# A nanobody against a halobacterial pterin-binding domain-containing protein

An arginine stood out among the many acidic residues of this binding site, projecting from a helix toward an aspartate of the nanobody. The target was a pterin-binding domain-containing protein from Halobacteria, and the sequence used may be just one domain of it.

Target sequence: MNLKMAHEPNDADGLILNTLTEGRNSPQNLADKLDYSRQYVQNRLQLLNAAEFVENIGGGLYELTDKGRDEIGAPERDQLERVADALDEIEAAFERGDPEAARAALEQAQEAISDTNSND

Starting nanobody (VHH): EVQLVESGGGLVKPGGSLRLSCAASGFLADIILLAWFRQAPGKEREFVSAISRSGNTKYADSVKGRFTISRDNAKNSLYLQMNSLRAEDTAVYYCAALARRYHFSFVDYWGQGTLVTVSS

The two are predicted to dock like this:
């Protein structure tokens, strides 16, 4: 099934948060280390700051908050729960006549089914 | 999948006001925050404001005190009230959503943008 063009994969936030577990860091150093542009990393840090996962501590440096550390350590949702939630949304999307939502939920279910590497 | 559709852009005189709206549809259960970005001609896209699921708000320094972000969860809508507009606020404004995925990864959703022009 082909993905819609209205969204972007975003591995960067997880990589940024993981790198910050090693200590405070700057947007430029994160960009160099993770091979992203400085502006892209800056945009991600502002979003992560709004989510309260990171804090700007001055001097252009960011560090993890307790909430950010919890996010990295949070256990994954049970695979069955993820599939069940996606199937519920497929039904709801069809009831309201929203095929884009149904397609998105189908992709979520397919991802949950194919994720066989969870260690939970 | 999530779809975001902005509206409310237009031409306004300096000192005027404008209210942007963003309608969200699709699979919304995993969205952790909604945000506004903007891109002026010849510039990179920049963060404007964000609001988390819990209601925590953040603003770029350039818009603090003039712009107010809000959301209406019943309507799945995001708003940006822009007051005291200046020529430098001229840009295409984008609605964005950050969603949590499996394995502590994230996905971005972006709208197509709405043009705001501040001119005499």
């Amino acid at each position: 099934m082909n993905l819609k063009m209205a969204h972007e994969p975003n591995d960067a936030d997880g990589l940024i948060l993981n790198t910050l577990t090693e200590g405070r860091n700057s947007p430029q150093n994160l960009a160099d280390k993770l091979d992203y542009s400085r502006q892209y990393v800056q945009n991600r840090l502002q979003l992560l700051n709004a989510a309260e996962f990171v804090e700007n501590i001055g001097g252009g440096l960011y560090e993890l908050t307790d909430k950010g550390r919890d996010e990295i350590g949070a256990p994954e949702r049970d695979q069955l729960e993820r599939v069940a939630d996606a199937l519920d949304e497929i039904e709801a999307a069809f009831e309201r006549g929203d095929p884009e939502a149904a397609r998105a939920a189908l992709e979520q279910a397919q991802e949950a089914i194919s994720d066989t590497n969870s260690n939970d | 999948e999530v779809q975001l559709v902005e509206s409310g852009g237009g031409l306004v005189k300096p000192g005027g006001s404008l209210r942007l709206s963003c309608a969200a549809s699709g699979f919304l259960a995993d969205i952790i925050l909604l945000a506004w970005f903007r891109q002026a001609p010849g510039k990179e896209r920049e963060f404007v404001s964000a609001i988390s699921r819990s209601g925590n708000t953040k603003y770029a320094d350039s818009v603090k005190g003039r712009f107010t972000i809000s959301r209406d969860n019943a309507k799945n809508s995001l708003y940006l009230q822009m007051n005291s507009l200046r020529a430098e606020d001229t840009a295409v404004y984008y609605c964005a959503a950050l969603a949590r995925r499996y394995h502590f990864s994230f996905v971005d959703y972006w709208g197509q943008g709405t043009l705001v022009t501040v001119s005499s």

Residues are numbered sequentially along each chain, not by an antibody scheme. All structures and binding changes were computed, not measured.

In the starting model, that arginine, target R44, formed a salt bridge with binder D108. The end of CDR3 and the next framework residue paired backbone to backbone with target A6, E8 and N10. Binder L33, F37 and F47 gathered around target L47, while binder R100 paired with target E71. Each variant was built on the best design so far.

## 1. D108N

D108N, in CDR3, was predicted to be about neutral for binding and was not kept. Asparagine preserved the hydrogen bonds to target E8 and N10 and replaced the R44 salt bridge with a hydrogen bond. Relief of repulsion from target E8 and D13 may have offset the lost attraction.

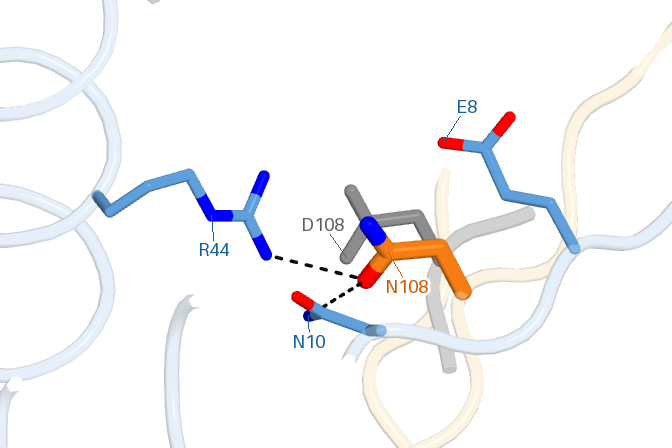
D108N with the old side chain in gray, the new one in orange, and target E8, N10 and R44 in blue. The close-ups each come from a single predicted structure, whose polar contacts are dashed; only those that persist from model to model count as bonds in the text.

## 2. F106R and D108S

Once F106R and D108S were introduced into CDR3, the modelled interaction weakened greatly. The F106 ring had rested against target D13, L17, F53 and E71, and D108 had engaged target R44. The variant could not be placed reliably on the target, so neither mutation could be singled out, and both were dropped.

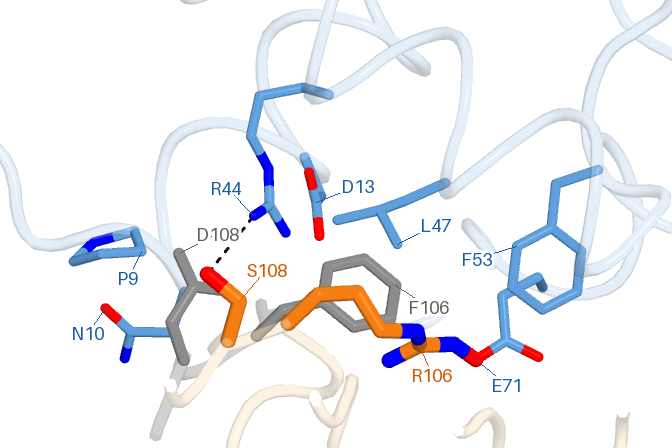
F106R and D108S near target D13, R44, F53 and E71.

## 3. S52A

Introducing S52A into CDR2 raised predicted binding, making this the best design so far. Both serine and alanine only grazed target A50. Elsewhere, binder F47 gained packing against target N43, and binder F104 lost it with target A74. The local contacts did not explain the gain.

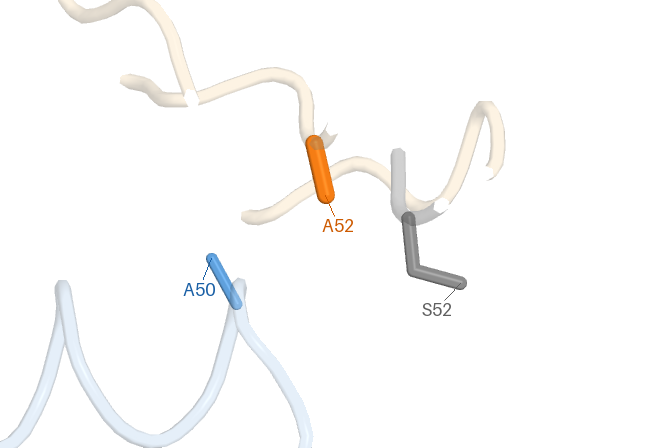
S52A beside target A50.

## 4. H103P and F104G

H103P and F104G together were favorable for predicted binding and were carried forward with S52A. In CDR3, the histidine had lain against target E76 and the phenylalanine against target E71 and I72. Afterward the binder shifted, with proline just brushing E71 and glycine hydrogen-bonding to it through the backbone. Proline restricts a loop while glycine permits unusual turns, so the pair may have shaped a closer backbone fit.

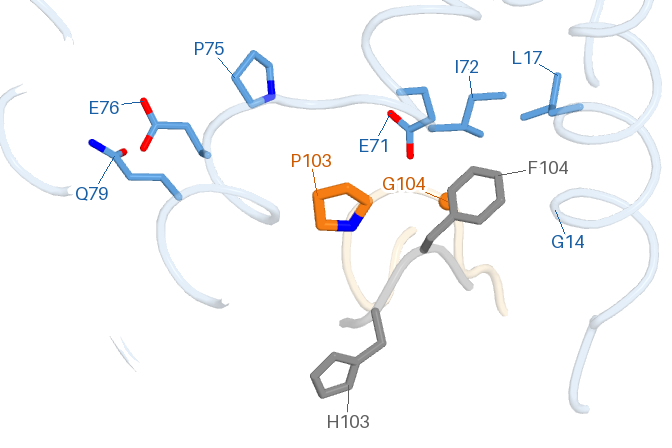
H103P and F104G near target E71, I72 and E76.

## 5. F106K

Once F106K was introduced, the computed interaction weakened sharply, and the variant was discarded. Lysine kept the backbone bond to target N10 and contact with E71, but gave up packing on N10, D13, L17 and F53. Binder G104 also lost its bonds to target E71. Despite the nearby acids, this patch apparently suited a broad ring better than a positive charge.

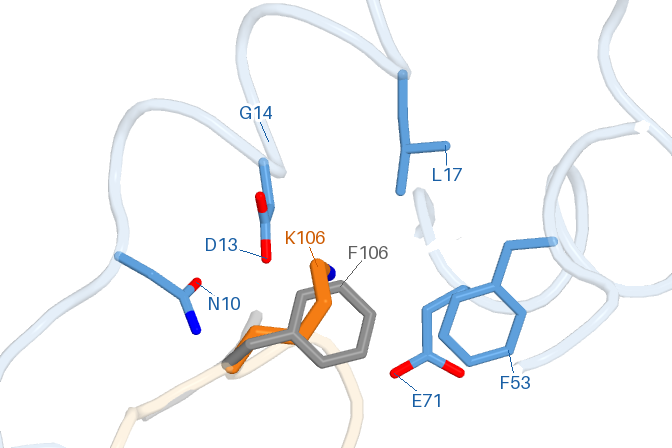
F106K near target D13, L17, F53 and E71, with the old binder laid onto the new pose.

## 6. L33F

Introducing L33F into CDR1 lowered predicted binding greatly, so leucine stayed. Both side chains met target L47 and A51, but binder E1, F47 and N56 lost hydrogen bonds to target H7, N43 and A50, respectively. The larger, stiffer ring may have pushed the surfaces out of register.

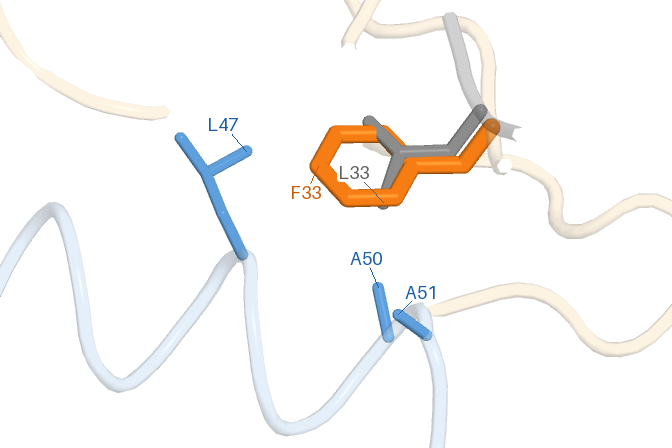
L33F against target L47, A50 and A51.

## 7. P103A, F106Y and D108M

The CDR3 mutations P103A, F106Y and D108M were jointly predicted to be unfavorable and were dropped. Alanine, like proline, made little contact. Tyrosine retained most of the ring packing and added hydrogen bonds to target D11 and E71, but lost the backbone pairing with N10. Methionine reached target L47 while abandoning N10 and R44. The new contacts seemingly failed to repay the lost polar ones.

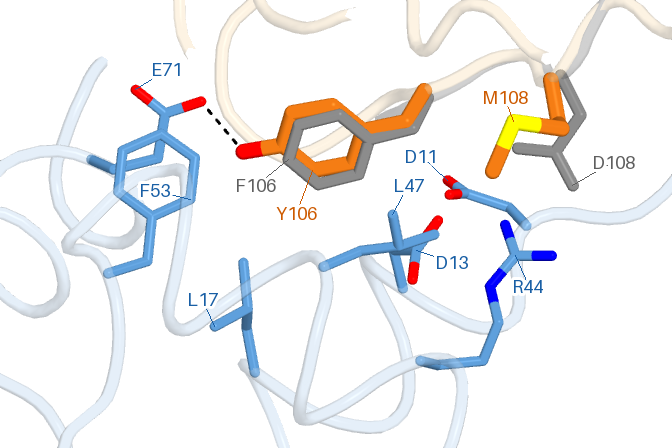
F106Y and D108M near target D11, R44, L47 and E71.

## 8. A35Q and K58Q

With A35Q in CDR1 and K58Q in CDR2, the modelled interaction weakened greatly, and the pair was set aside. Q35 pressed on target L47, which alanine had hardly reached, while Q58 kept contact with target A50 but lost lysine's hydrogen bond to N49. The binder shifted, and its framework lost contacts with target S37, Q39 and N43. Crowding at position 35 was one possible cause.

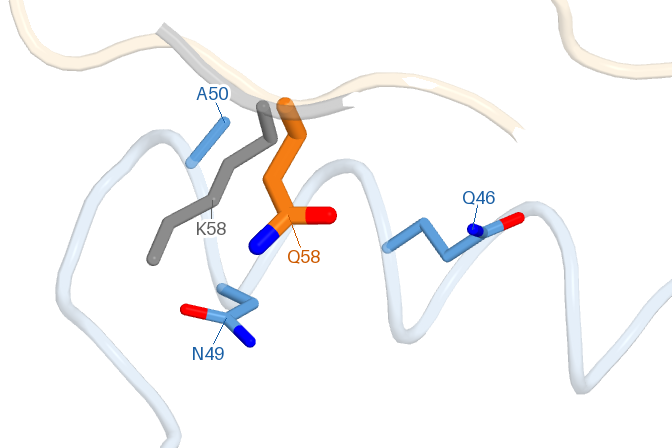
K58Q near target Q46, N49 and A50.

## 9. I32A and R100Q

Introducing I32A and R100Q lowered computed binding steeply, and neither was retained. In CDR1, alanine lost isoleucine's packing against target F53. In CDR3, glutamine offered target E71 a hydrogen bond in place of a salt bridge. Either loss, or both, could have accounted for the decline.

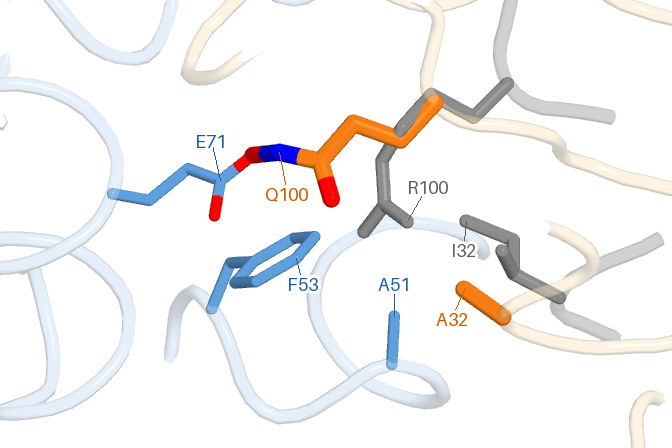
I32A and R100Q near target A51, F53 and E71.

## 10. A50V and L98R

The binder mutations A50V in CDR2 and L98R in CDR3 were predicted to be strongly unfavorable and were discarded. The alanine had skimmed target L47 and A50, and the leucine target N10, D13 and R44. No dependable arrangement of the complex emerged. Added bulk, or a positive charge near target R44, may have prevented a fit.

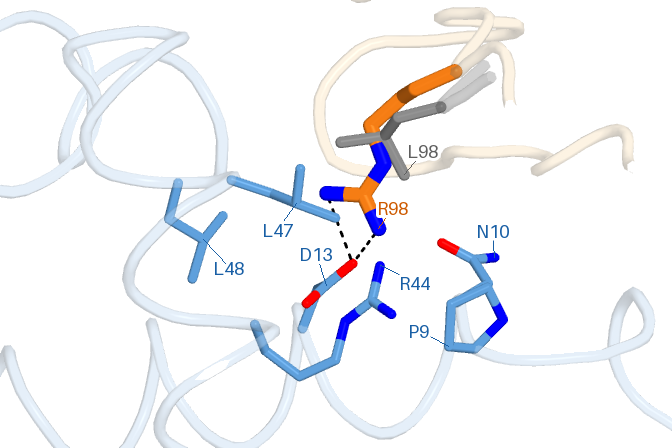
L98R near target N10, D13, R44 and L47.

## 11. A35V and N56Y

Once A35V and N56Y were introduced, the predicted interaction persisted almost unaltered, and the best design so far stood. Valine settled against target L47, while the CDR2 tyrosine exchanged a hydrogen bond to the backbone of target A50 for packing. Contacts elsewhere were both gained and lost, perhaps cancelling. In this pairing, position 35 tolerated a modest nonpolar enlargement.

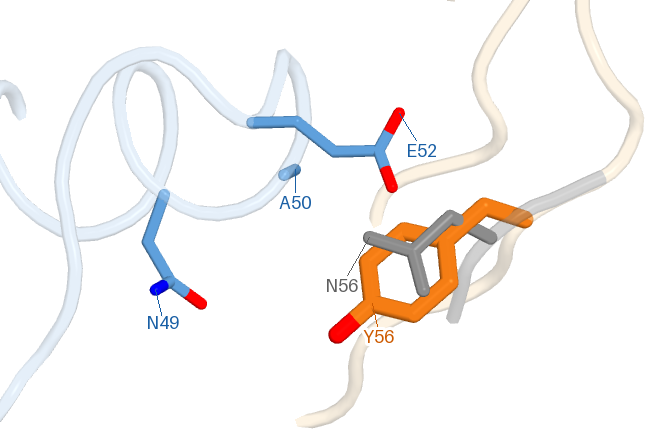
N56Y near target N49, A50 and E52.

## 12. R100K, F106Q and Y109A

Introducing R100K, F106Q and Y109A into CDR3 greatly lowered modelled binding, and all were dropped. They altered the partner of target E71, removed the ring beside target L17 and F53, and truncated the side chain on target H7. The resulting complex was too uncertain to interpret, although the outcome resembled earlier losses of the ring at 106.

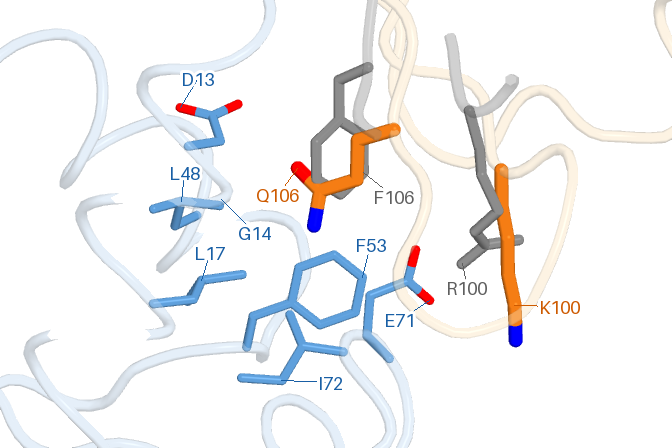
R100K and F106Q near target L17, F53 and E71.

## 13. A52R

A52R was unfavorable for predicted binding, so alanine remained in CDR2. Arginine formed a salt bridge with target E52 but also approached the positive K67. Binder L33, F47 and N56 lost contacts with target L47, N43 and A50, respectively. The new ion pair apparently did not compensate for that disturbance.

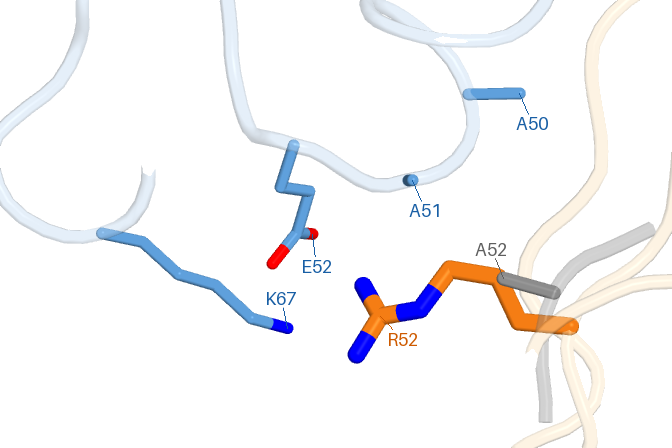
A52R near target A50, E52 and K67.

## 14. D108K

Once D108K was introduced, the computed interaction weakened severely, and the variant was rejected. It gave no trustworthy placement from which to read contacts. Although lysine might have complemented target E8 and D13, it probably put a long, positive side chain against target R44, the aspartate's former partner.

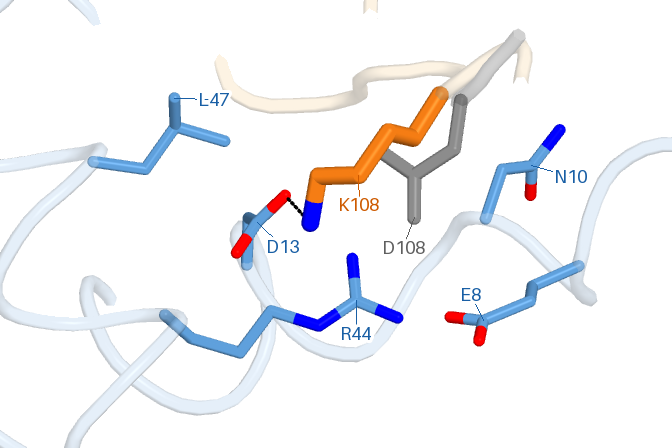
D108K near target E8, N10, D13 and R44.

## 15. D108Y

Introducing D108Y lowered predicted binding greatly, leaving aspartate in place. Tyrosine hydrogen-bonded to target D13 and R44 and leaned on R44 and L47. However, its backbone pairing with target E8 vanished, as did that of binder F106 with target N10. The ring seemed to fit only at the expense of main-chain alignment.

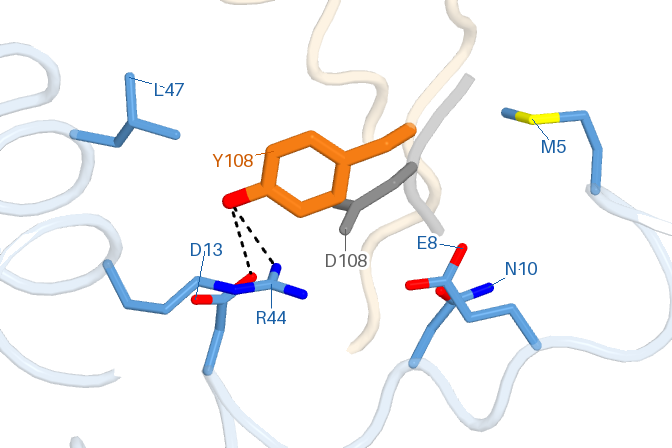
D108Y near target E8, D13, R44 and L47.

## 16. A29G, S54T and K58Q

A29G in CDR1, with S54T and K58Q in CDR2, was predicted to be favorable, and all three were carried forward. Position 29 had no stable target contact before or after, and T54 only brushed target E52 and K67. Q58 left target N49 to lie against Q46 and A50. Farther away, binder R101 gained a salt bridge with target D88, and binder Y102 gained packing on target L80 and E81.

No single mutation could take the credit. The presence of K58Q here did suggest that A35Q had been the main liability in variant 8.

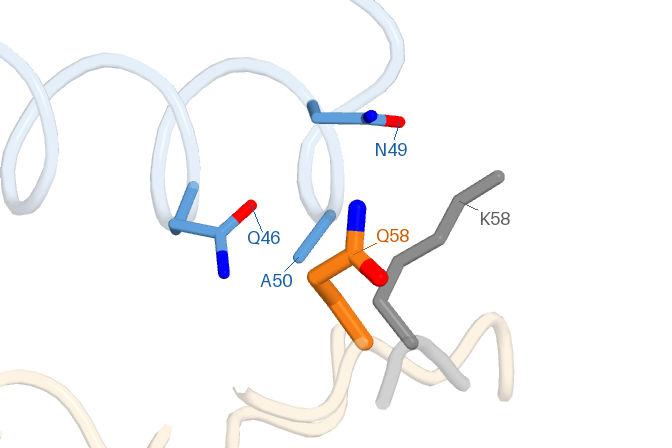
K58Q beside target Q46, N49 and A50.

## 17. Y59Q

With Y59Q in CDR2, the modelled interaction persisted essentially unchanged, and tyrosine was kept. Both side chains scarcely reached target Q46, consistent with a peripheral position that contributed little.

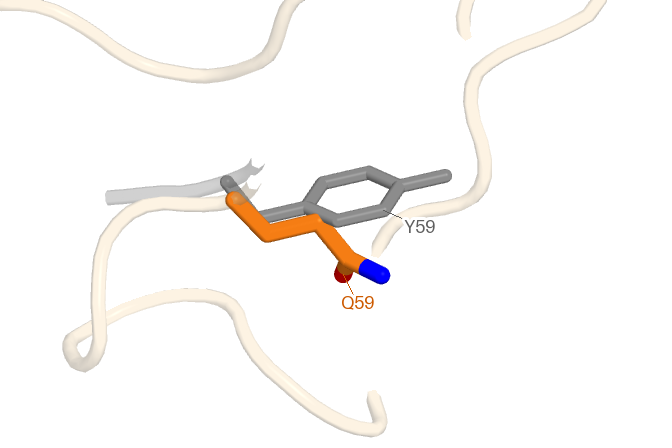
Y59Q, with no target residue close enough to be drawn.

## 18. L33V and Y102R

Introducing L33V and Y102R left predicted binding roughly intact, and the pair was not adopted. Valine kept contact with target A51 and traded L47 for A50. In CDR3, arginine gave up tyrosine's packing on target R77, L80, E81 and A84, and binder R101 lost its salt bridge to target D88. Those contacts may have been dispensable, or offset by new packing of binder Q58 on target N49 and binder F106 on target N10.

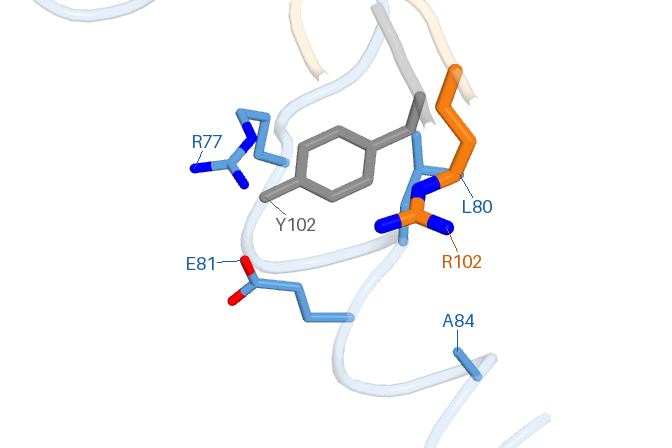
Y102R with target R77, L80, E81 and A84.

## The final design and what the target favored

The overall best was variant 16, which carried A29G, S52A, S54T, K58Q, H103P and F104G. Its interface was modelled with confidence, and its predicted binding was far better than that of the starting nanobody.

Final sequence: EVQLVESGGGLVKPGGSLRLSCAASGFLGDIILLAWFRQAPGKEREFVSAIARTGNTQYADSVKGRFTISRDNAKNSLYLQMNSLRAEDTAVYYCAALARRYPGSFVDYWGQGTLVTVSS

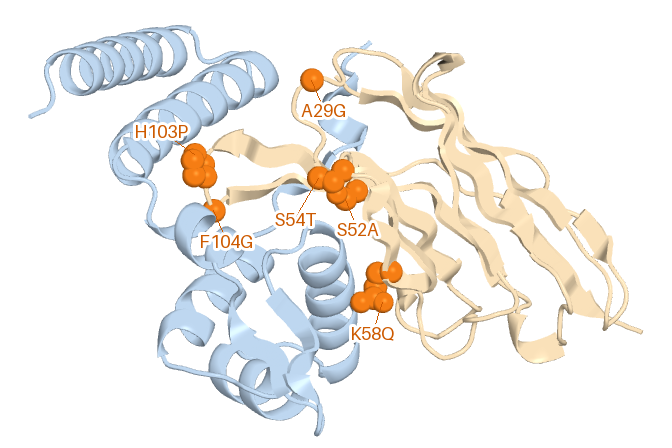
The final complex, with the target pale blue, the binder pale orange, and side chains that differ from the start as orange spheres.

The predictions favored a binder whose backbone stayed paired with target A6, E8 and N10. Along that stretch, they preferred phenylalanine at binder 106, against target F53, and a compact aspartate or asparagine at 108, facing target N10 and R44. Near target E71, they favored the binder's P103 and G104 as a pair. Binder I32 and R100 also appeared worth keeping, though neither was tested alone.

Around target L47 and A50, the models favored modest side chains beside the framework rings F37 and F47: aliphatic at binder 33, small and nonpolar at 35, and alanine at 52. They disfavored added bulk at 33 or 52, loss of the ring at 106, and large residues at 108. Although the site was acidic, no variant that added a positive charge improved predicted binding.